Mutations in a minibinder against ribosomal protein uL16

The target is uL16, a protein of the large ribosomal subunit. Its site combines a helix carrying E48, R51 and R52 with a strand and loop running from K63 to D71, where I66 and F69 offer nonpolar surface. R23, F29 and Y93 of the target also border the site.

Target sequence: MLMPKRVKYRKQQRGHNRGMAHRGNTVAFGEYGLMAIEATWMTSRQIEAARRAISHHVKRGGKIWIRIFPDKPVTAKPAETRMGSGKGAVDHYVAVIKPGRILFELAGVRPEIAHEALERAAQKLPIKCKIVAREDLEGAA

The binder is an 87-residue helical protein that meets the site mainly through helix 3, helix 4 and the loop between them.

Starting binder sequence: GLEELEKALRKLFERAVGRMSVAEFRKGLRKELEKAGLLSKKDVAAVVEQMGHAYKELRFSDDKDDAVETLVQLAMAKVRQLIEASQ

All structures and outcomes here come from computational prediction rather than measurement, so real binding may differ. Each variant is made from, and compared with, the best design so far, called the template. At first this is the starting binder.

1. R80Q replaces an arginine in binder helix 4 that lies against target F29. Computed binding goes down sharply, and the variant cannot be placed on the target with confidence. Arginine has a long side chain ending in a flat, charged group that pairs well with aromatic rings, and the shorter, neutral glutamine is probably a poor substitute. The template keeps R80.

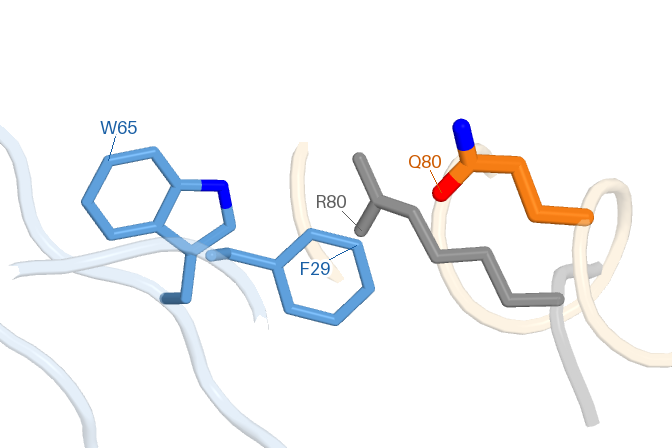
R80Q is shown near target F29 and W65, with the old side chain in gray, the new one in orange and target residues in blue, as in all the close-ups. Throughout, dashed lines are the polar contacts of just the one model drawn; a bond that most other predictions lack is treated as absent in the text.

2. H53I changes a histidine in binder helix 3 that rests on target Y93. The mutation is predicted to destabilize the complex severely, and no reliable bound structure emerges. One plausible reason is shape: a flat ring can lie against a tyrosine in a way that branched isoleucine cannot. H53 stays.

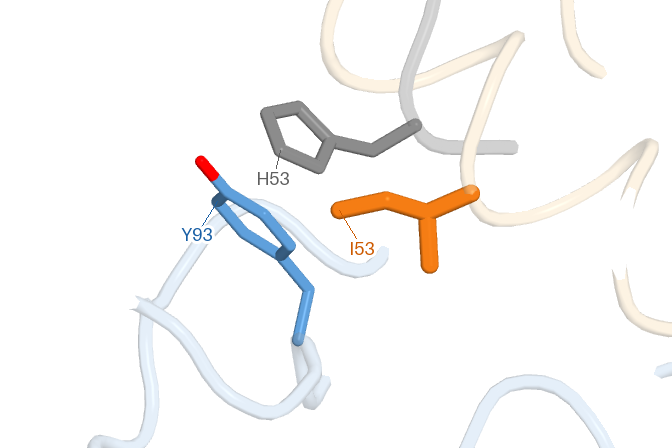
H53I is shown with target Y93.

3. Q73P alters a glutamine in binder helix 4 that contacts target I66. Affinity is expected to fall. The proline still touches I66, while binder E69 exchanges its side-on packing with target R51 for a backbone hydrogen bond to it. Proline lacks the amide hydrogen needed within a helix, so it may distort helix 4 where it crosses the site. The mutation is not kept.

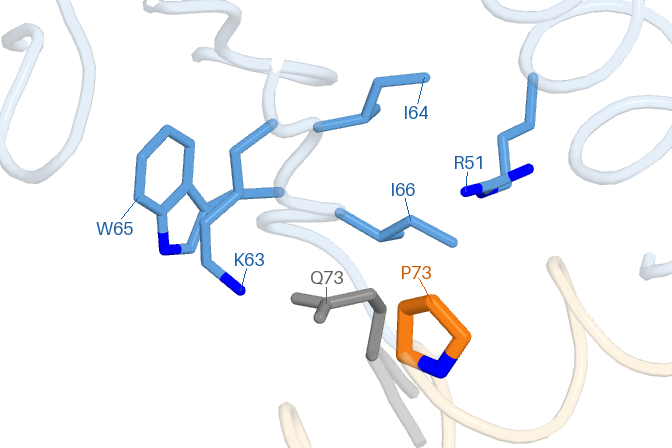
Q73P is shown with target R51, K63, I64, W65 and I66.

4. E69R reverses the charge of a glutamate in binder helix 4 that lies alongside target R51. A large drop in computed binding follows, and the binder's position becomes uncertain. The likely cause is repulsion, since the new arginine would face R51, with target K59 and R60 also nearby. The template is unchanged.

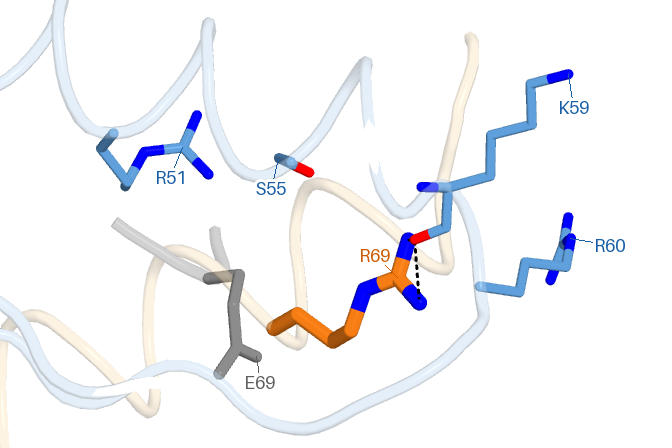
E69R is shown with target R51, S55, K59 and R60.

5. K78M replaces a lysine in binder helix 4 that packs against target F69 and forms a salt bridge with target D71. This is expected to reduce affinity greatly, and the prediction settles on no dependable arrangement. Methionine is about as long as lysine but uncharged, which suggests that nonpolar contact with F69 is not enough without the bridge to D71. K78 is retained.

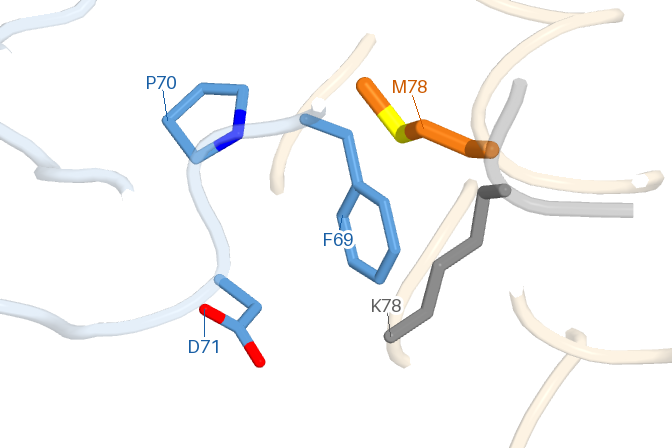
K78M is shown with target F69, P70 and D71.

6. M51Y exchanges a methionine in binder helix 3, in contact with target F69, for tyrosine. Computed binding goes down. The tyrosine still meets F69, and binder E57 gains a hydrogen bond to target S44, so the contacts alone do not account for the loss. Flexible methionine may simply fit beside F69 more easily than a rigid ring with a polar tip. The template keeps M51.

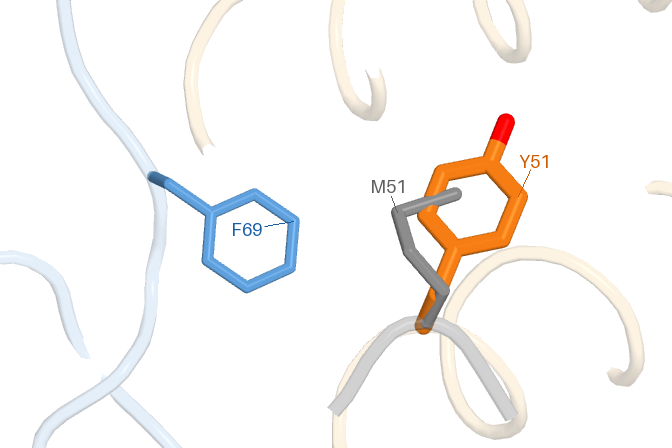
M51Y is shown with target F69.

7. F60D puts aspartate in place of a phenylalanine in the binder loop between helices 3 and 4, a residue with no consistent target contact. The mutation is predicted to stabilize the complex substantially. D60 makes no lasting contact either, although binder L58 now also packs against target S44. That addition hardly explains so large a gain. Aspartate may favor a suitable loop shape, or its negative charge may complement this arginine-rich part of the target from a distance. The F60D variant becomes the template.

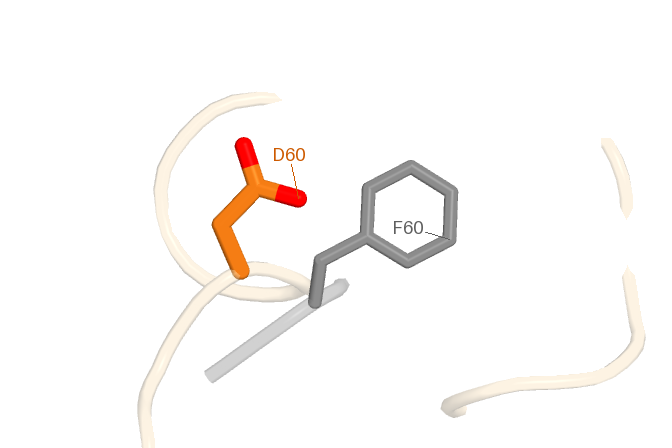
F60D is shown with the old binder laid onto the new pose, and no target residue is close enough to be drawn.

8. K78D places an acid at the binder position where lysine touches target F69 and pairs with target D71. Computed binding falls steeply, and no trustworthy complex is obtained. Aspartate would set a negative charge near D71 and is probably too short to cover F69. As with methionine, the positive charge is gone, and the mutation is dropped.

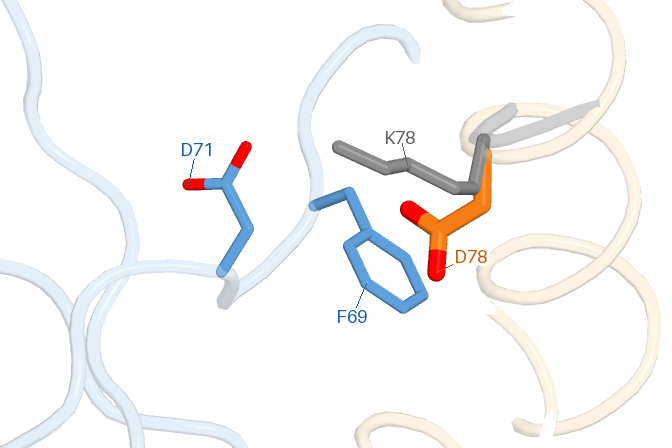
K78D is shown with target F69 and D71, the variant being laid onto the earlier design's pose.

9. D66A trims an aspartate in binder helix 4 that forms salt bridges with target R51 and R52, packs against R52 and sits near the like charge of target E48. Expected affinity is about the same. Alanine keeps the packing with R52 but loses the bridges, and binder S61 loses a hydrogen bond to R52. Relief of the repulsion from E48 may offset these losses, which would show how a salt bridge's value depends on the charges around it. With no gain, D66 stays.

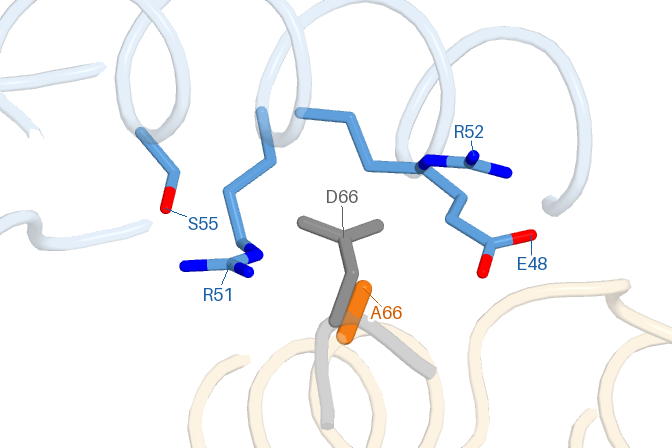
D66A is shown with target E48, R51, R52 and S55.

10. K78F substitutes an aromatic ring for the binder lysine that contacts target F69 and D71. The complex is predicted to be far less stable, and the binder has no well-defined placement. Phenylalanine could in principle stack with F69, but it offers nothing to the charge of D71. Together with K78M and K78D, this points to a need for positive charge here. The template still carries only F60D.

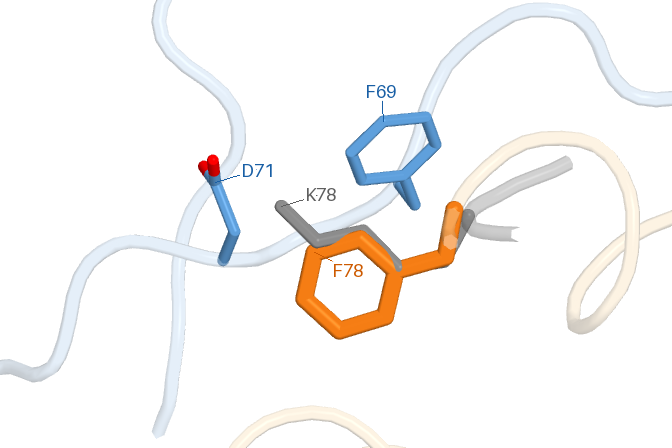
K78F is shown with target F69 and D71.

11. R80V shortens the binder arginine that lies on target F29. It is expected to reduce affinity sharply. Valine still touches F29, but contacts shift elsewhere. Binder H53 gains a hydrogen bond to target Y93 and binder T70 packs against target R51, while binder Q50, H53 and L58 lose their packing with target Y93, V90 and S44, respectively. Since glutamine also fares badly, merely touching F29 seems insufficient, and arginine's reach or charge may help to seat the whole binder. R80 is kept.

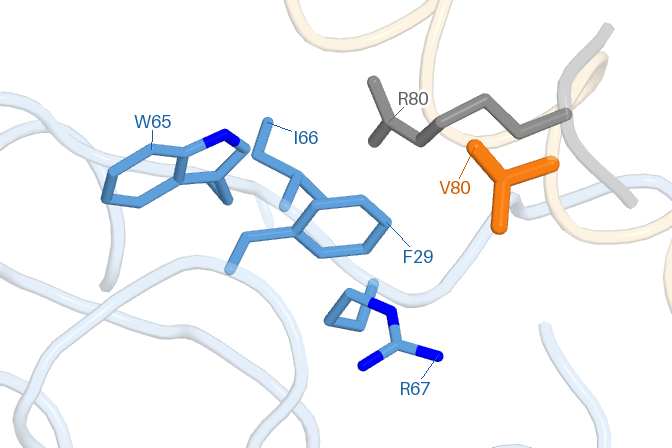
R80V is shown with target F29, W65, I66 and R67.

12. K78R exchanges one basic residue for another at the binder position that packs on target F69 and bridges to target D71. Computed binding goes up. Arginine preserves both interactions and also packs against D71, and binder Q81 gains a hydrogen bond to the backbone of target R67. The broad guanidinium group probably engages the aspartate more fully while supplying the positive charge that the other substitutions lacked. The template now carries F60D+K78R.

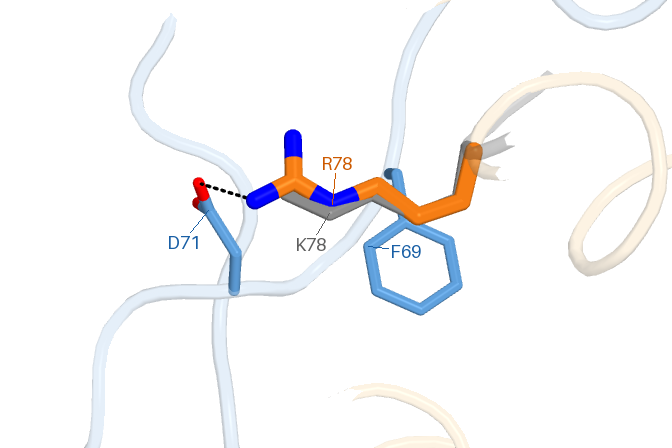
K78R is shown with target F69 and D71.

13. H53F replaces the binder histidine, which in this template touches target V90 and Y93. The predicted stability of the complex is essentially unchanged. Phenylalanine keeps both contacts and reaches target D91. Binder Q73 gains a hydrogen bond to the backbone of target I64, while binder L58 loses contact with target S44. Set beside H53I, which was made on an earlier template, this suggests that a flat ring matters more than histidine's polar atoms. H53 remains.

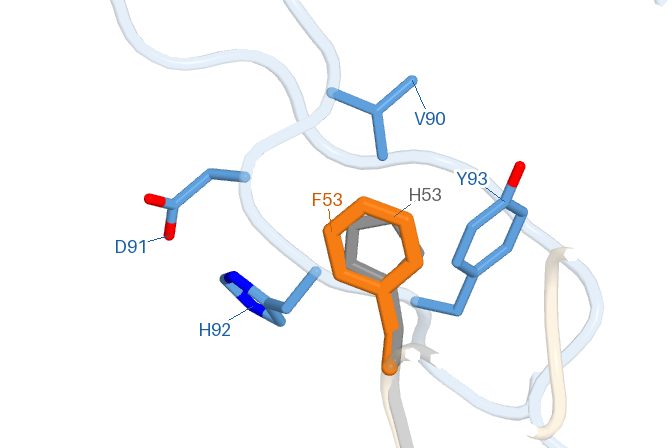
H53F is shown with target V90, D91, H92 and Y93.

14. E84A removes a glutamate near the end of binder helix 4 that forms a salt bridge with target R23. Computed binding holds about level. Alanine has no regular target contact, and binder D63 and D66 form new salt bridges with target R60. Either the bridge at the edge of the site contributes little, or the new pairs compensate for it. The mutation is not adopted.

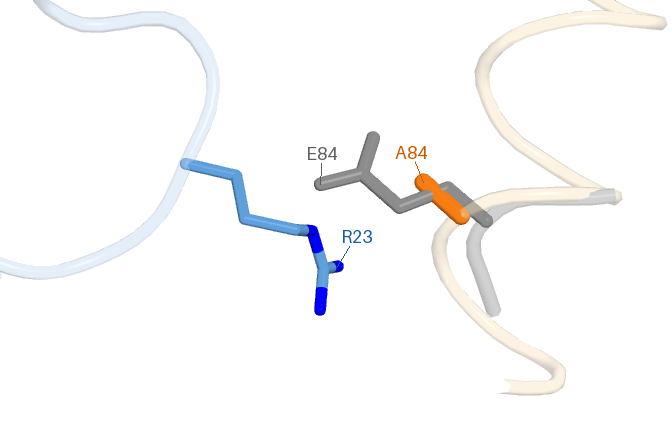
E84A is shown with target R23.

15. A77L enlarges an alanine in binder helix 4 that only grazes target I66 and I68. The change is predicted to destabilize the complex strongly. Leucine packs against target R67, I68 and F69, and new hydrogen bonds link binder Q50 to the backbone of target D71 and binder Q73 to that of target I64 and I66. However, binder E49 loses its hydrogen bond and packing with target Y93, and binder L58 leaves target S44. The larger side chain may act as a wedge that shifts helix 3, so added local contact need not mean a better fit. A77 stays.

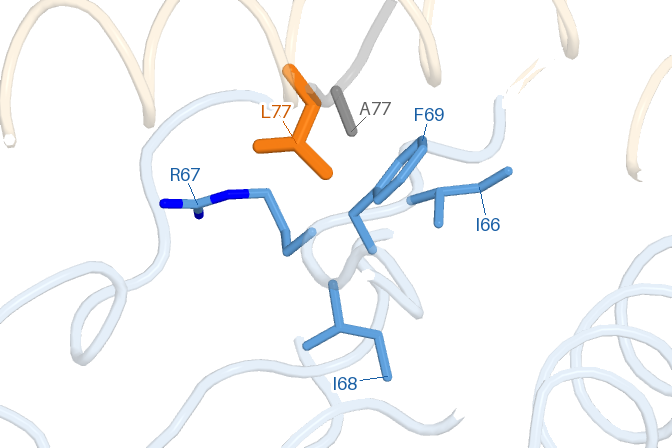
A77L is shown with target I66, R67, I68 and F69.

16. E57Q neutralizes a glutamate in binder helix 3 that makes a backbone hydrogen bond to target R45. No appreciable change in affinity is expected. The glutamine hydrogen-bonds to target S44 instead, so one polar contact apparently replaces another and the charge seems dispensable. The template keeps E57.

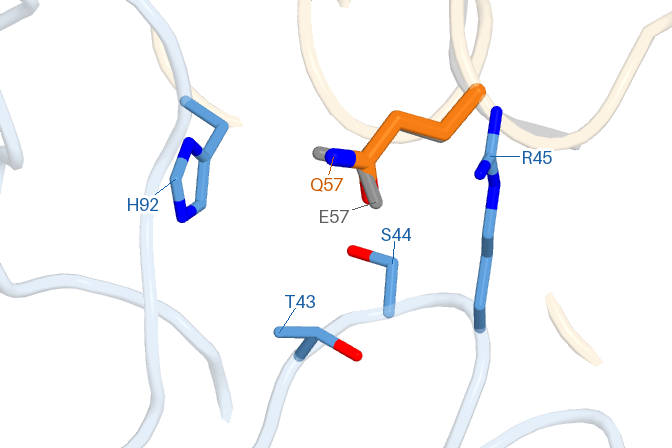
E57Q is shown with target T43, S44, R45 and H92.

The best design overall is F60D+K78R. Its computed binding is far above that of the starting binder, and its interface is predicted with confidence.

Final binder sequence: GLEELEKALRKLFERAVGRMSVAEFRKGLRKELEKAGLLSKKDVAAVVEQMGHAYKELRDSDDKDDAVETLVQLAMARVRQLIEASQ

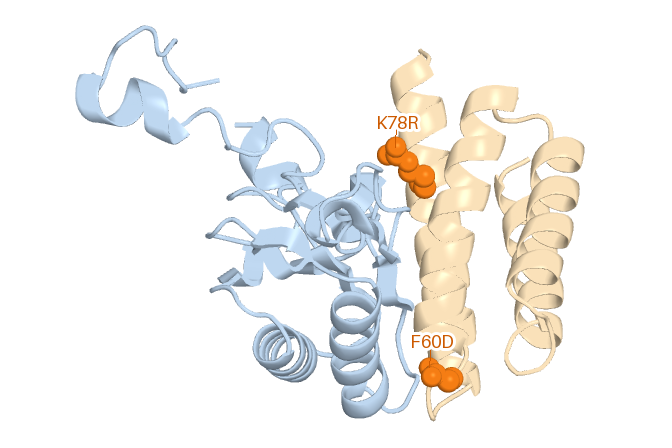
The whole final complex is shown with the target in pale blue, the binder in pale orange and the side chains that differ from the start as orange spheres.

The predictions favor a binder that covers target I66 and F69 and meets the surrounding residues with side chains of matching charge and shape. On binder helix 4, they favor a positive residue at 78, preferably arginine, for target F69 and D71, and arginine at 80 for target F29. They also favor glutamate over arginine at 69, beside target R51, and a small residue at 77. On binder helix 3, a flat ring at 53 suits target V90 and Y93, and methionine at 51 suits target F69 better than tyrosine does. Binder Q50, L58 and L74 also contribute packing in the model, but were not varied.

In the binder loop, aspartate is strongly preferred to phenylalanine at 60, despite having no direct contact. The charges of binder E57, D66 and E84 can each be removed with little predicted effect. The changes to avoid in the binder are loss of positive charge at 78, shorter neutral residues at 80, positive charge at 69, isoleucine at 53, proline at 73 and added bulk at 77.